# Side-chain recognition in an antibody Fv interface

The target was a ribbon-helix-helix domain-containing protein from Azospirillum.

Target sequence: MICRNIRVNGRRTSLRMEQDIWDAVDDVARRRCLSVTELVSEIDNQRGNAGLTAELRVYVLGYYRKVIDRLDSYGMTRAAMIRSSEHAAEHTTLQ

Starting Fv, with heavy (HC) and light (LC) chains each numbered sequentially: VH: DVQLQESGPGLVKPSQSLSLTCTVTGYSITRLDVENWIRQFPGNELEWMGYISLAGKIQYNPSLKSRISITRDTSKNQFFLQLNPVTTEDTATYYCARLDIENGTLLYWGQGTLVTVSA VL: DIKMTQSPSLMSASPGEKVTMTCSASSSVNDIYWYQQKPRSSPKPWIYLAKKLASGVPARFSGSGSGTSYSLTISSMEAEDAATYYCQQANSLLMTFGAGTKLEIK

Every structure and binding outcome described here was predicted by computation, not measured.

## Mutant 1

Once HC Tyr51Met and LC Asp31Trp/Lys52Leu were introduced, predicted affinity fell far below that of the template, the best design so far. HC Tyr51 had packed on target Tyr74, LC Asp31 had formed a salt bridge with target Lys66, and LC Lys52 had lain against target Arg32 and Glu42. Hydrophobic replacements may have suited these charged neighbours poorly, but no reliable pose emerged to show it.

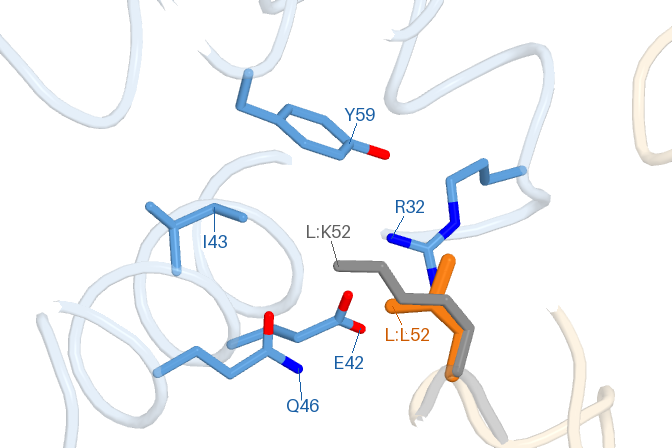
LC Lys52Leu on the template's pose near target Arg32 and Glu42, with the old side chain gray, the new one orange and target residues blue. Only one of the repeated predictions is pictured each time, with dashes for its possible hydrogen bonds; the discussion ignores those that don't recur across predictions.

## Mutant 2

In terms of predicted binding, HC Val34Ile/Tyr51Phe/Ile101Val was a step backward from the template. All three original residues had packed on target Tyr74, and HC Ile101 also on target Arg70 and Leu71. Even conservative changes may have disturbed the fit around this helix, although the mutant's pose was too uncertain to tell.

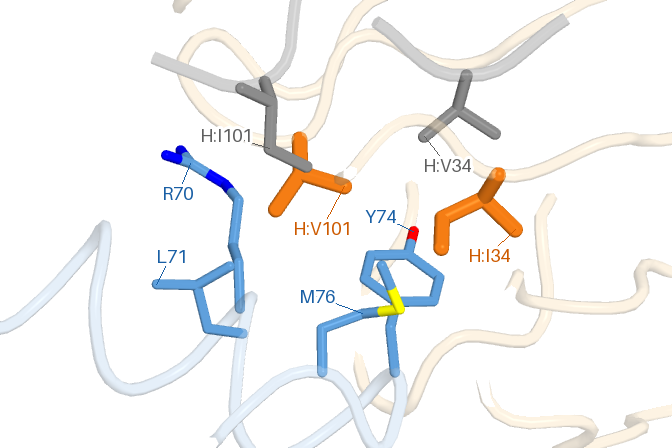
HC Ile101Val and Val34Ile with target Arg70, Leu71, Tyr74 and Met76.

## Mutant 3

In the HC Leu32Glu/Glu102Asp mutant, the modelled interaction was strengthened, and this became the template. In CDR-H3, the shorter Asp102 kept the salt bridge to target Arg31 and the backbone hydrogen bond to target Arg70, adding another to target Tyr63. HC Asn103 gained a hydrogen bond to the target Arg31 backbone, and LC Asp31 a salt bridge to target Arg70. This richer polar network plausibly outweighed the packing on target Leu71 and Met76 largely given up at HC position 32.

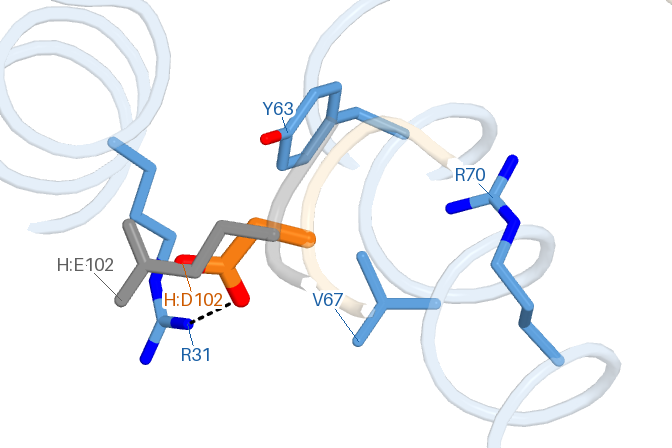
HC Glu102Asp with target Arg31, Tyr63 and Arg70.

## Mutant 4

With HC Tyr51Phe and LC Ser92Gly in place, the binder was predicted to underperform the template badly. The first removed a hydroxyl from a ring packed on target Tyr74, and the second removed a side chain that grazed target Ser73 and Tyr74. No dependable pose resulted, and those small changes did not explain so large a loss.

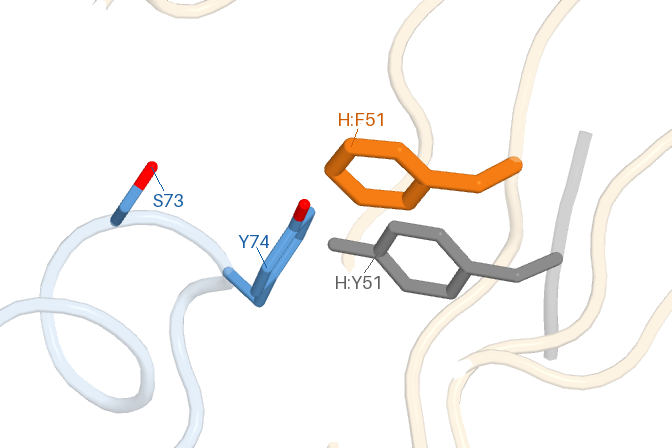
HC Tyr51Phe with target Ser73 and Tyr74.

## Mutant 5

According to the prediction, the mutant carrying HC Asp33Leu/Tyr51Phe and LC Asp31Gly bound far worse than the template. It could not be placed with confidence. HC Asp33 had only brushed target Met76, but LC Asp31 had bridged target Lys66 and Arg70, which glycine could not do. HC Phe51 had again accompanied a loss, though never alone.

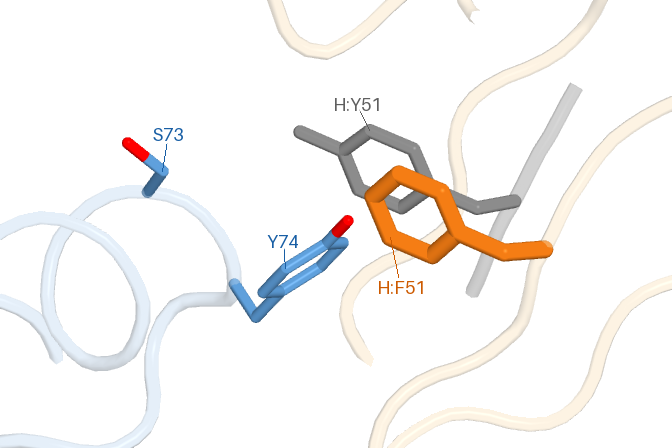
HC Tyr51Phe beside target Ser73 and Tyr74.

## Mutant 6

Once HC Tyr51Lys/Gly104Arg and LC Lys51Phe were in the sequence, computed affinity was much lower. The pose was unresolved. Lysine replaced an aromatic partner of target Tyr74, while arginine brought bulk and like charge near target Arg70; either could have been costly. LC Lys51 had made only glancing contact with target Gln46.

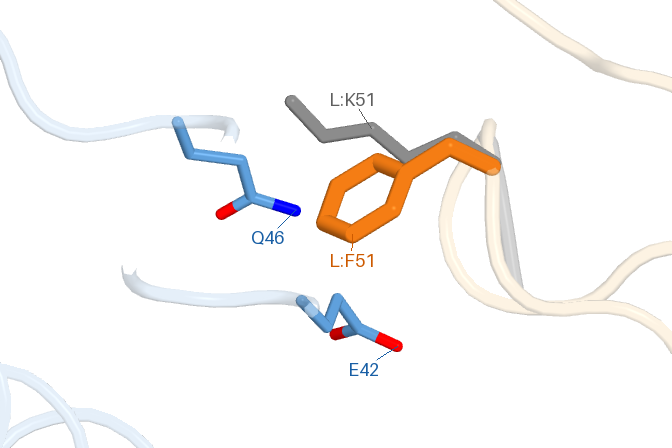
LC Lys51Phe on the template's pose near target Glu42 and Gln46.

## Mutant 7

For predicted binding, HC Ala55Phe/Lys57Glu/Asp102Glu was a long step backward. In CDR-H2, Ala55 had packed on target Met81, and Lys57 had hydrogen-bonded to the target Ser73 backbone. Added bulk and reversed charge may have upset this loop, but no credible pose was found. HC Glu102, present in the starting design, seemed unlikely to be the sole cause.

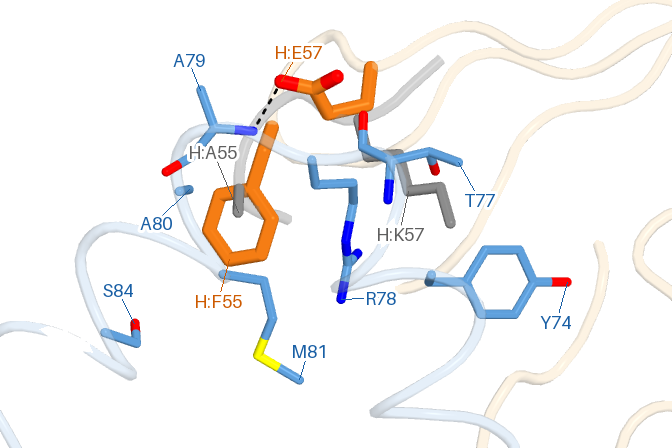
HC Lys57Glu and Ala55Phe with target Tyr74 and Met81.

## Mutant 8

With HC Asp102Asn/Asn103Gly and LC Lys51Arg, the predicted interaction was greatly weakened. The HC substitutions removed both the charge paired with target Arg31 and the amide that bonded to its backbone and to target Tyr63. That double loss probably mattered more than the conservative LC change near target Gln46, though the binding mode remained uncertain.

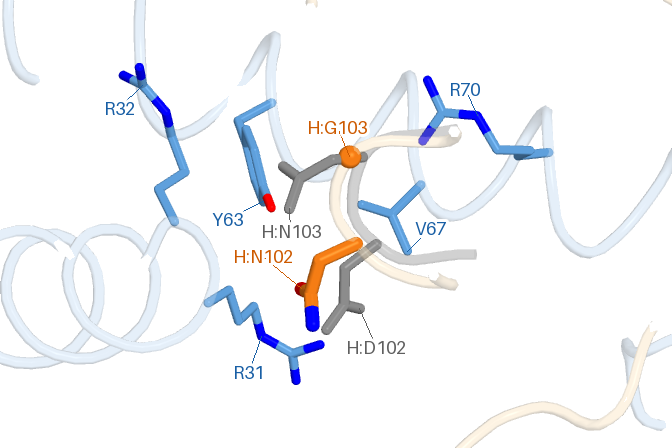
HC Asp102Asn and Asn103Gly on the template's pose near target Arg31 and Tyr63.

## Mutant 9

Carrying LC Asp31Tyr/Tyr33Ala, the binder fell far short of the template in predicted affinity. No trustworthy pose remained. LC Tyr33 had only skimmed target Arg70, whereas LC Asp31 had paired with both that residue and target Lys66. As in mutants 1 and 5, this basic patch had lost its acidic partner, a likely contributor.

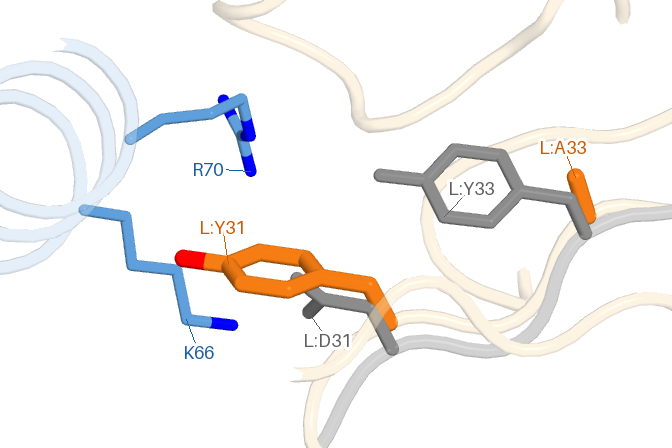
LC Asp31Tyr and Tyr33Ala on the template's pose near target Lys66 and Arg70.

## Mutant 10

The mutant with HC Ser53Asn and LC Lys52Asn/Leu93Ala was predicted to bind better than the template, and replaced it. LC Asn52 hydrogen-bonded to target Arg32, probably relieving the repulsion from lysine, though sacrificing a salt bridge to target Glu42. HC Asn53 kept the hydrogen bond to the target Tyr74 backbone and added packing on target Met76. LC Ala93 settled against target Ser73 and Tyr74, where leucine had made no steady contact.

Together these gains apparently outweighed further losses: HC Lys57 left target Ser73 and Tyr74, and LC Asp31 no longer bridged target Arg70.

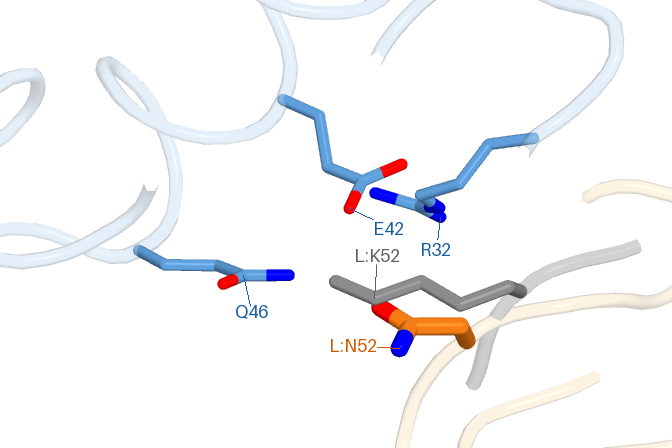
LC Lys52Asn with target Arg32, Glu42 and Gln46.

## Mutant 11

Once HC Ile101Val and LC Tyr48Lys were introduced, expected affinity was far lower. Valine kept the backbone hydrogen bond to target Arg70 but no longer packed against it. The LC framework lysine lost tyrosine's hydrogen bond to target Arg32. HC Asp102 and Asn103 also lost their bonds to target Tyr63, suggesting that CDR-H3 had loosened.

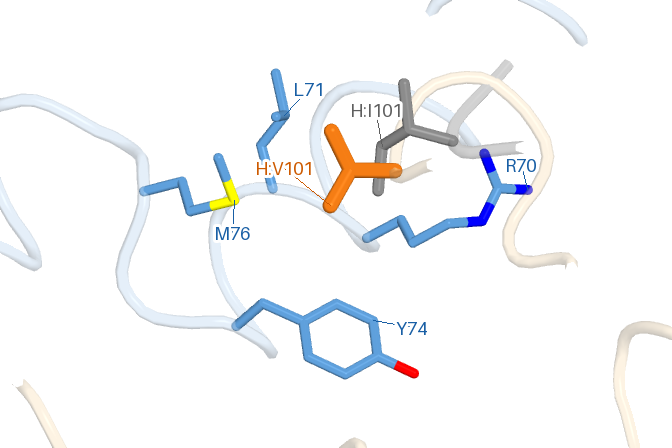
HC Ile101Val with target Arg70, Leu71, Tyr74 and Met76.

## Mutant 12

In terms of modelled binding, HC Asn53Thr/Leu54Val/Asn103Ser was a major setback. Thr53 packed on target Tyr74 without bonding to its backbone, Val54 scarcely reached target Met76, and Ser103 lost the hydrogen bonds to target Arg31 and Tyr63. The smaller side chains seemed to lack reach, and renewed contacts from HC Lys57 did not compensate.

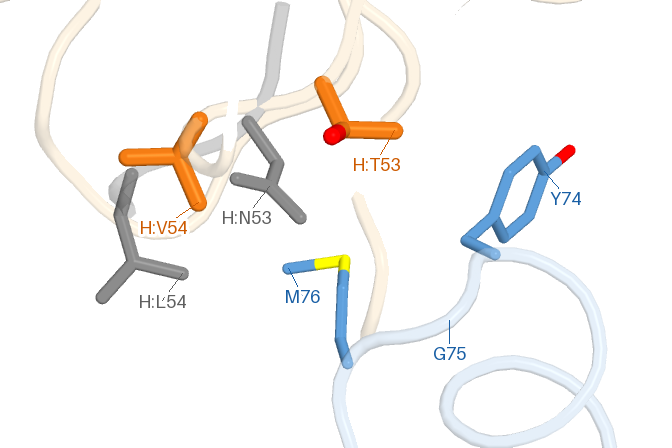
HC Asn53Thr and Leu54Val with target Tyr74, Gly75 and Met76.

## Mutant 13

In the LC Tyr33Ser/Tyr48Leu/Met95Leu mutant, the computed interaction was markedly weakened. LC Leu95 packed on target Tyr74 as methionine had. LC Ser33 and Leu48, however, made no steady contact, forfeiting a light touch on target Arg70 and the hydrogen bond to target Arg32. The missing tyrosines were therefore the likelier cause.

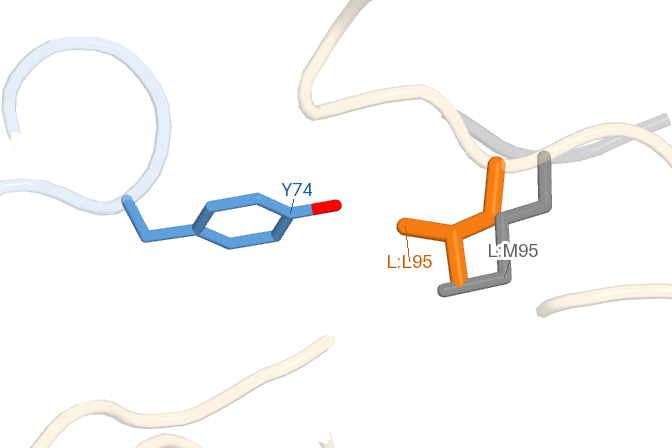
LC Met95Leu with target Tyr74.

## Mutant 14

With HC Asp102Trp and LC Tyr48Glu in place, the binder roughly matched the template in the prediction, and the template was kept. Tryptophan gave up the salt bridge but retained the backbone hydrogen bonds and packed on target Arg31, Tyr64 and Val67. LC Glu48 made no steady contact, while LC Asp31 regained target Arg70. Broader packing may have offset the lost polar bonds, so charge at HC position 102 was not essential.

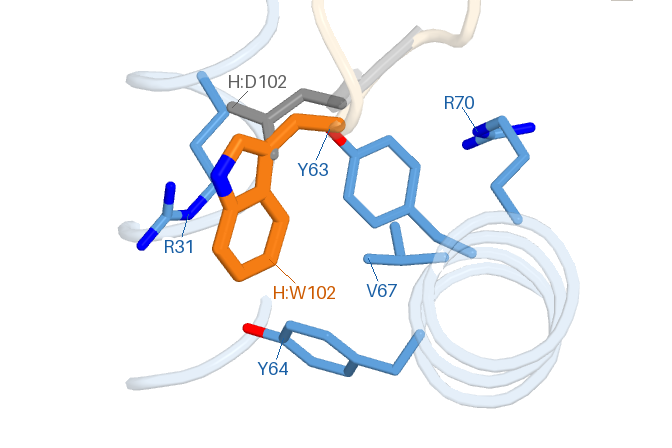
HC Asp102Trp with target Arg31, Tyr63, Tyr64 and Val67.

## Mutant 15

According to the prediction, LC Tyr33His/Tyr48Phe bound much worse than the template. LC Phe48 packed on target Arg32 but had no hydroxyl to bond with it, and LC His33 lost the slight contact with target Arg70. New LC backbone hydrogen bonds appeared to target Lys66 and Arg32, so the contacts alone did not account for the size of the drop.

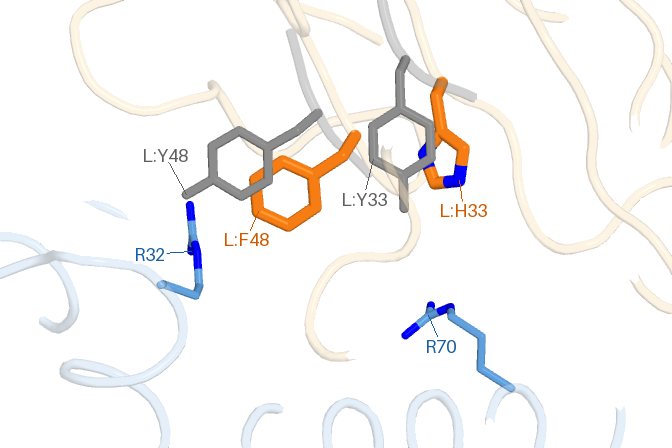
LC Tyr48Phe and Tyr33His with target Arg32 and Arg70.

## Mutant 16

Once HC Ile101Gln and LC Ala90Trp were in the sequence, predicted affinity dropped steeply. No convincing pose was obtained. Glutamine put a polar group where isoleucine had packed among target Arg70, Leu71, Tyr74 and Met76, and tryptophan may have crowded target Tyr74, which alanine had just reached.

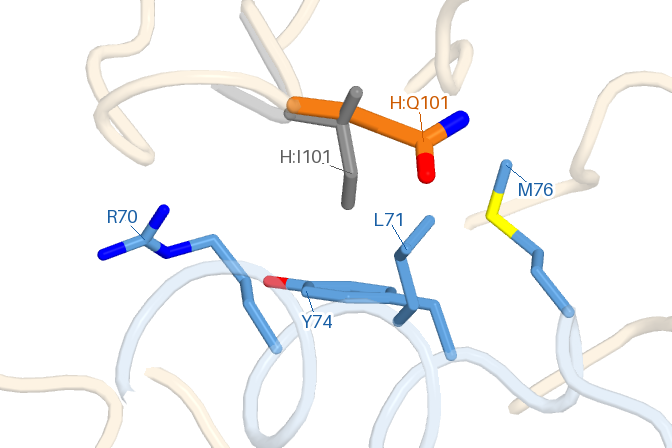
HC Ile101Gln on the template's pose near target Arg70, Leu71, Tyr74 and Met76.

## Mutant 17

For computed binding, HC Asn53Asp/Gly104Phe was a large step down from the template. Aspartate lacked the side-chain donor with which serine and asparagine could bond to the target Tyr74 backbone. Phenylalanine, like arginine earlier, may have been too large beside target Arg70. Without a reliable pose, both explanations remained tentative.

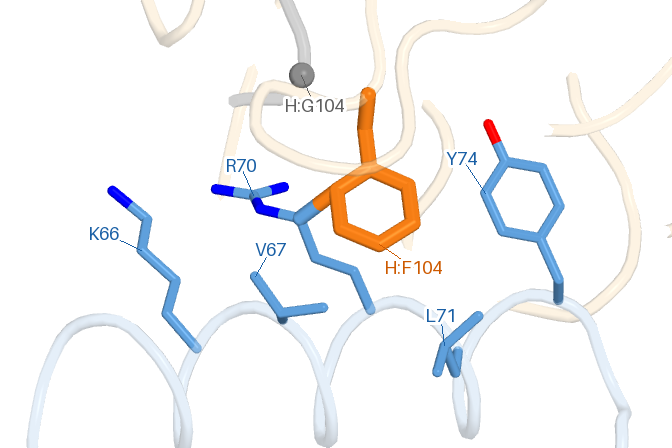
HC Gly104Phe with target Lys66, Val67, Arg70 and Tyr74.

## Mutant 18

In the HC Tyr51Trp/Ile101Met mutant, the predicted interaction was essentially preserved, and the template stayed. Tryptophan still packed on target Tyr74, and methionine reproduced all of isoleucine's contacts. HC position 51 thus accepted another aromatic ring bearing a polar group, and HC position 101 another sizeable hydrophobic side chain.

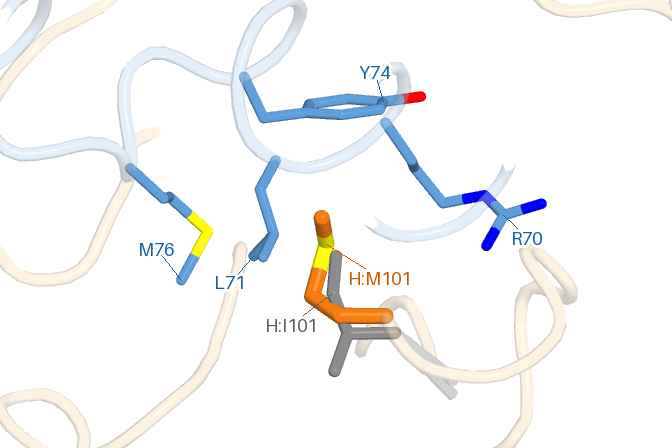
HC Ile101Met with target Arg70, Leu71, Tyr74 and Met76.

## The final design and the target's preferences

The best design was mutant 10, combining HC Leu32Glu/Ser53Asn/Glu102Asp with LC Lys52Asn/Leu93Ala. It was predicted to bind far better than the starting design, with moderate confidence in its interface.

Final sequence: VH: DVQLQESGPGLVKPSQSLSLTCTVTGYSITREDVENWIRQFPGNELEWMGYINLAGKIQYNPSLKSRISITRDTSKNQFFLQLNPVTTEDTATYYCARLDIDNGTLLYWGQGTLVTVSA VL: DIKMTQSPSLMSASPGEKVTMTCSASSSVNDIYWYQQKPRSSPKPWIYLAKNLASGVPARFSGSGSGTSYSLTISSMEAEDAATYYCQQANSALMTFGAGTKLEIK

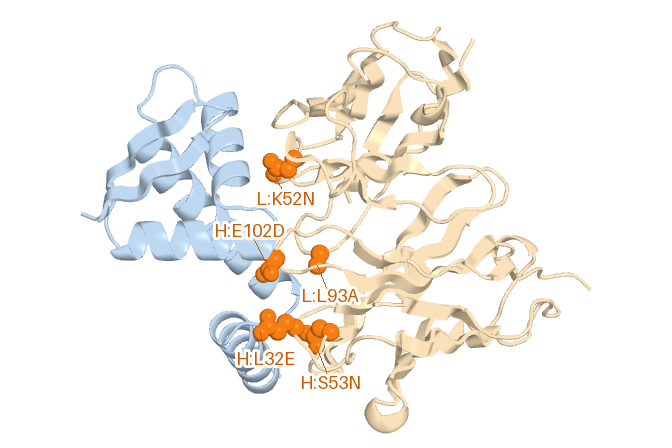
The final complex, with the target pale blue, the binder pale orange and side chains differing from the start as orange spheres.

Because substitutions always came in groups, each preference was an inference. The predictions favored close packing around helical target Tyr74 and the following loop at Met76. This came from HC Val34, Leu54 and Leu99, tyrosine or tryptophan at HC 51, isoleucine or methionine at HC 101, and LC Ala93 and Met95. A neutral donor, HC Asn53, served the target Tyr74 backbone.

Around the target's basic residues, the predictions favored acidic or neutral polar partners: LC Asp31 for Lys66, LC Tyr48 and Asn52 for Arg32, and HC Asp102 and Asn103 for Arg31 and nearby Tyr63. Tryptophan packing was a possible alternative at HC 102.

The predictions disfavored positive charge beside target Arg32, loss of LC Asp31 or Tyr33, phenylalanine at HC 51, a shorter or polar residue at HC 101, a smaller one at HC 103, and bulk in place of HC Gly104.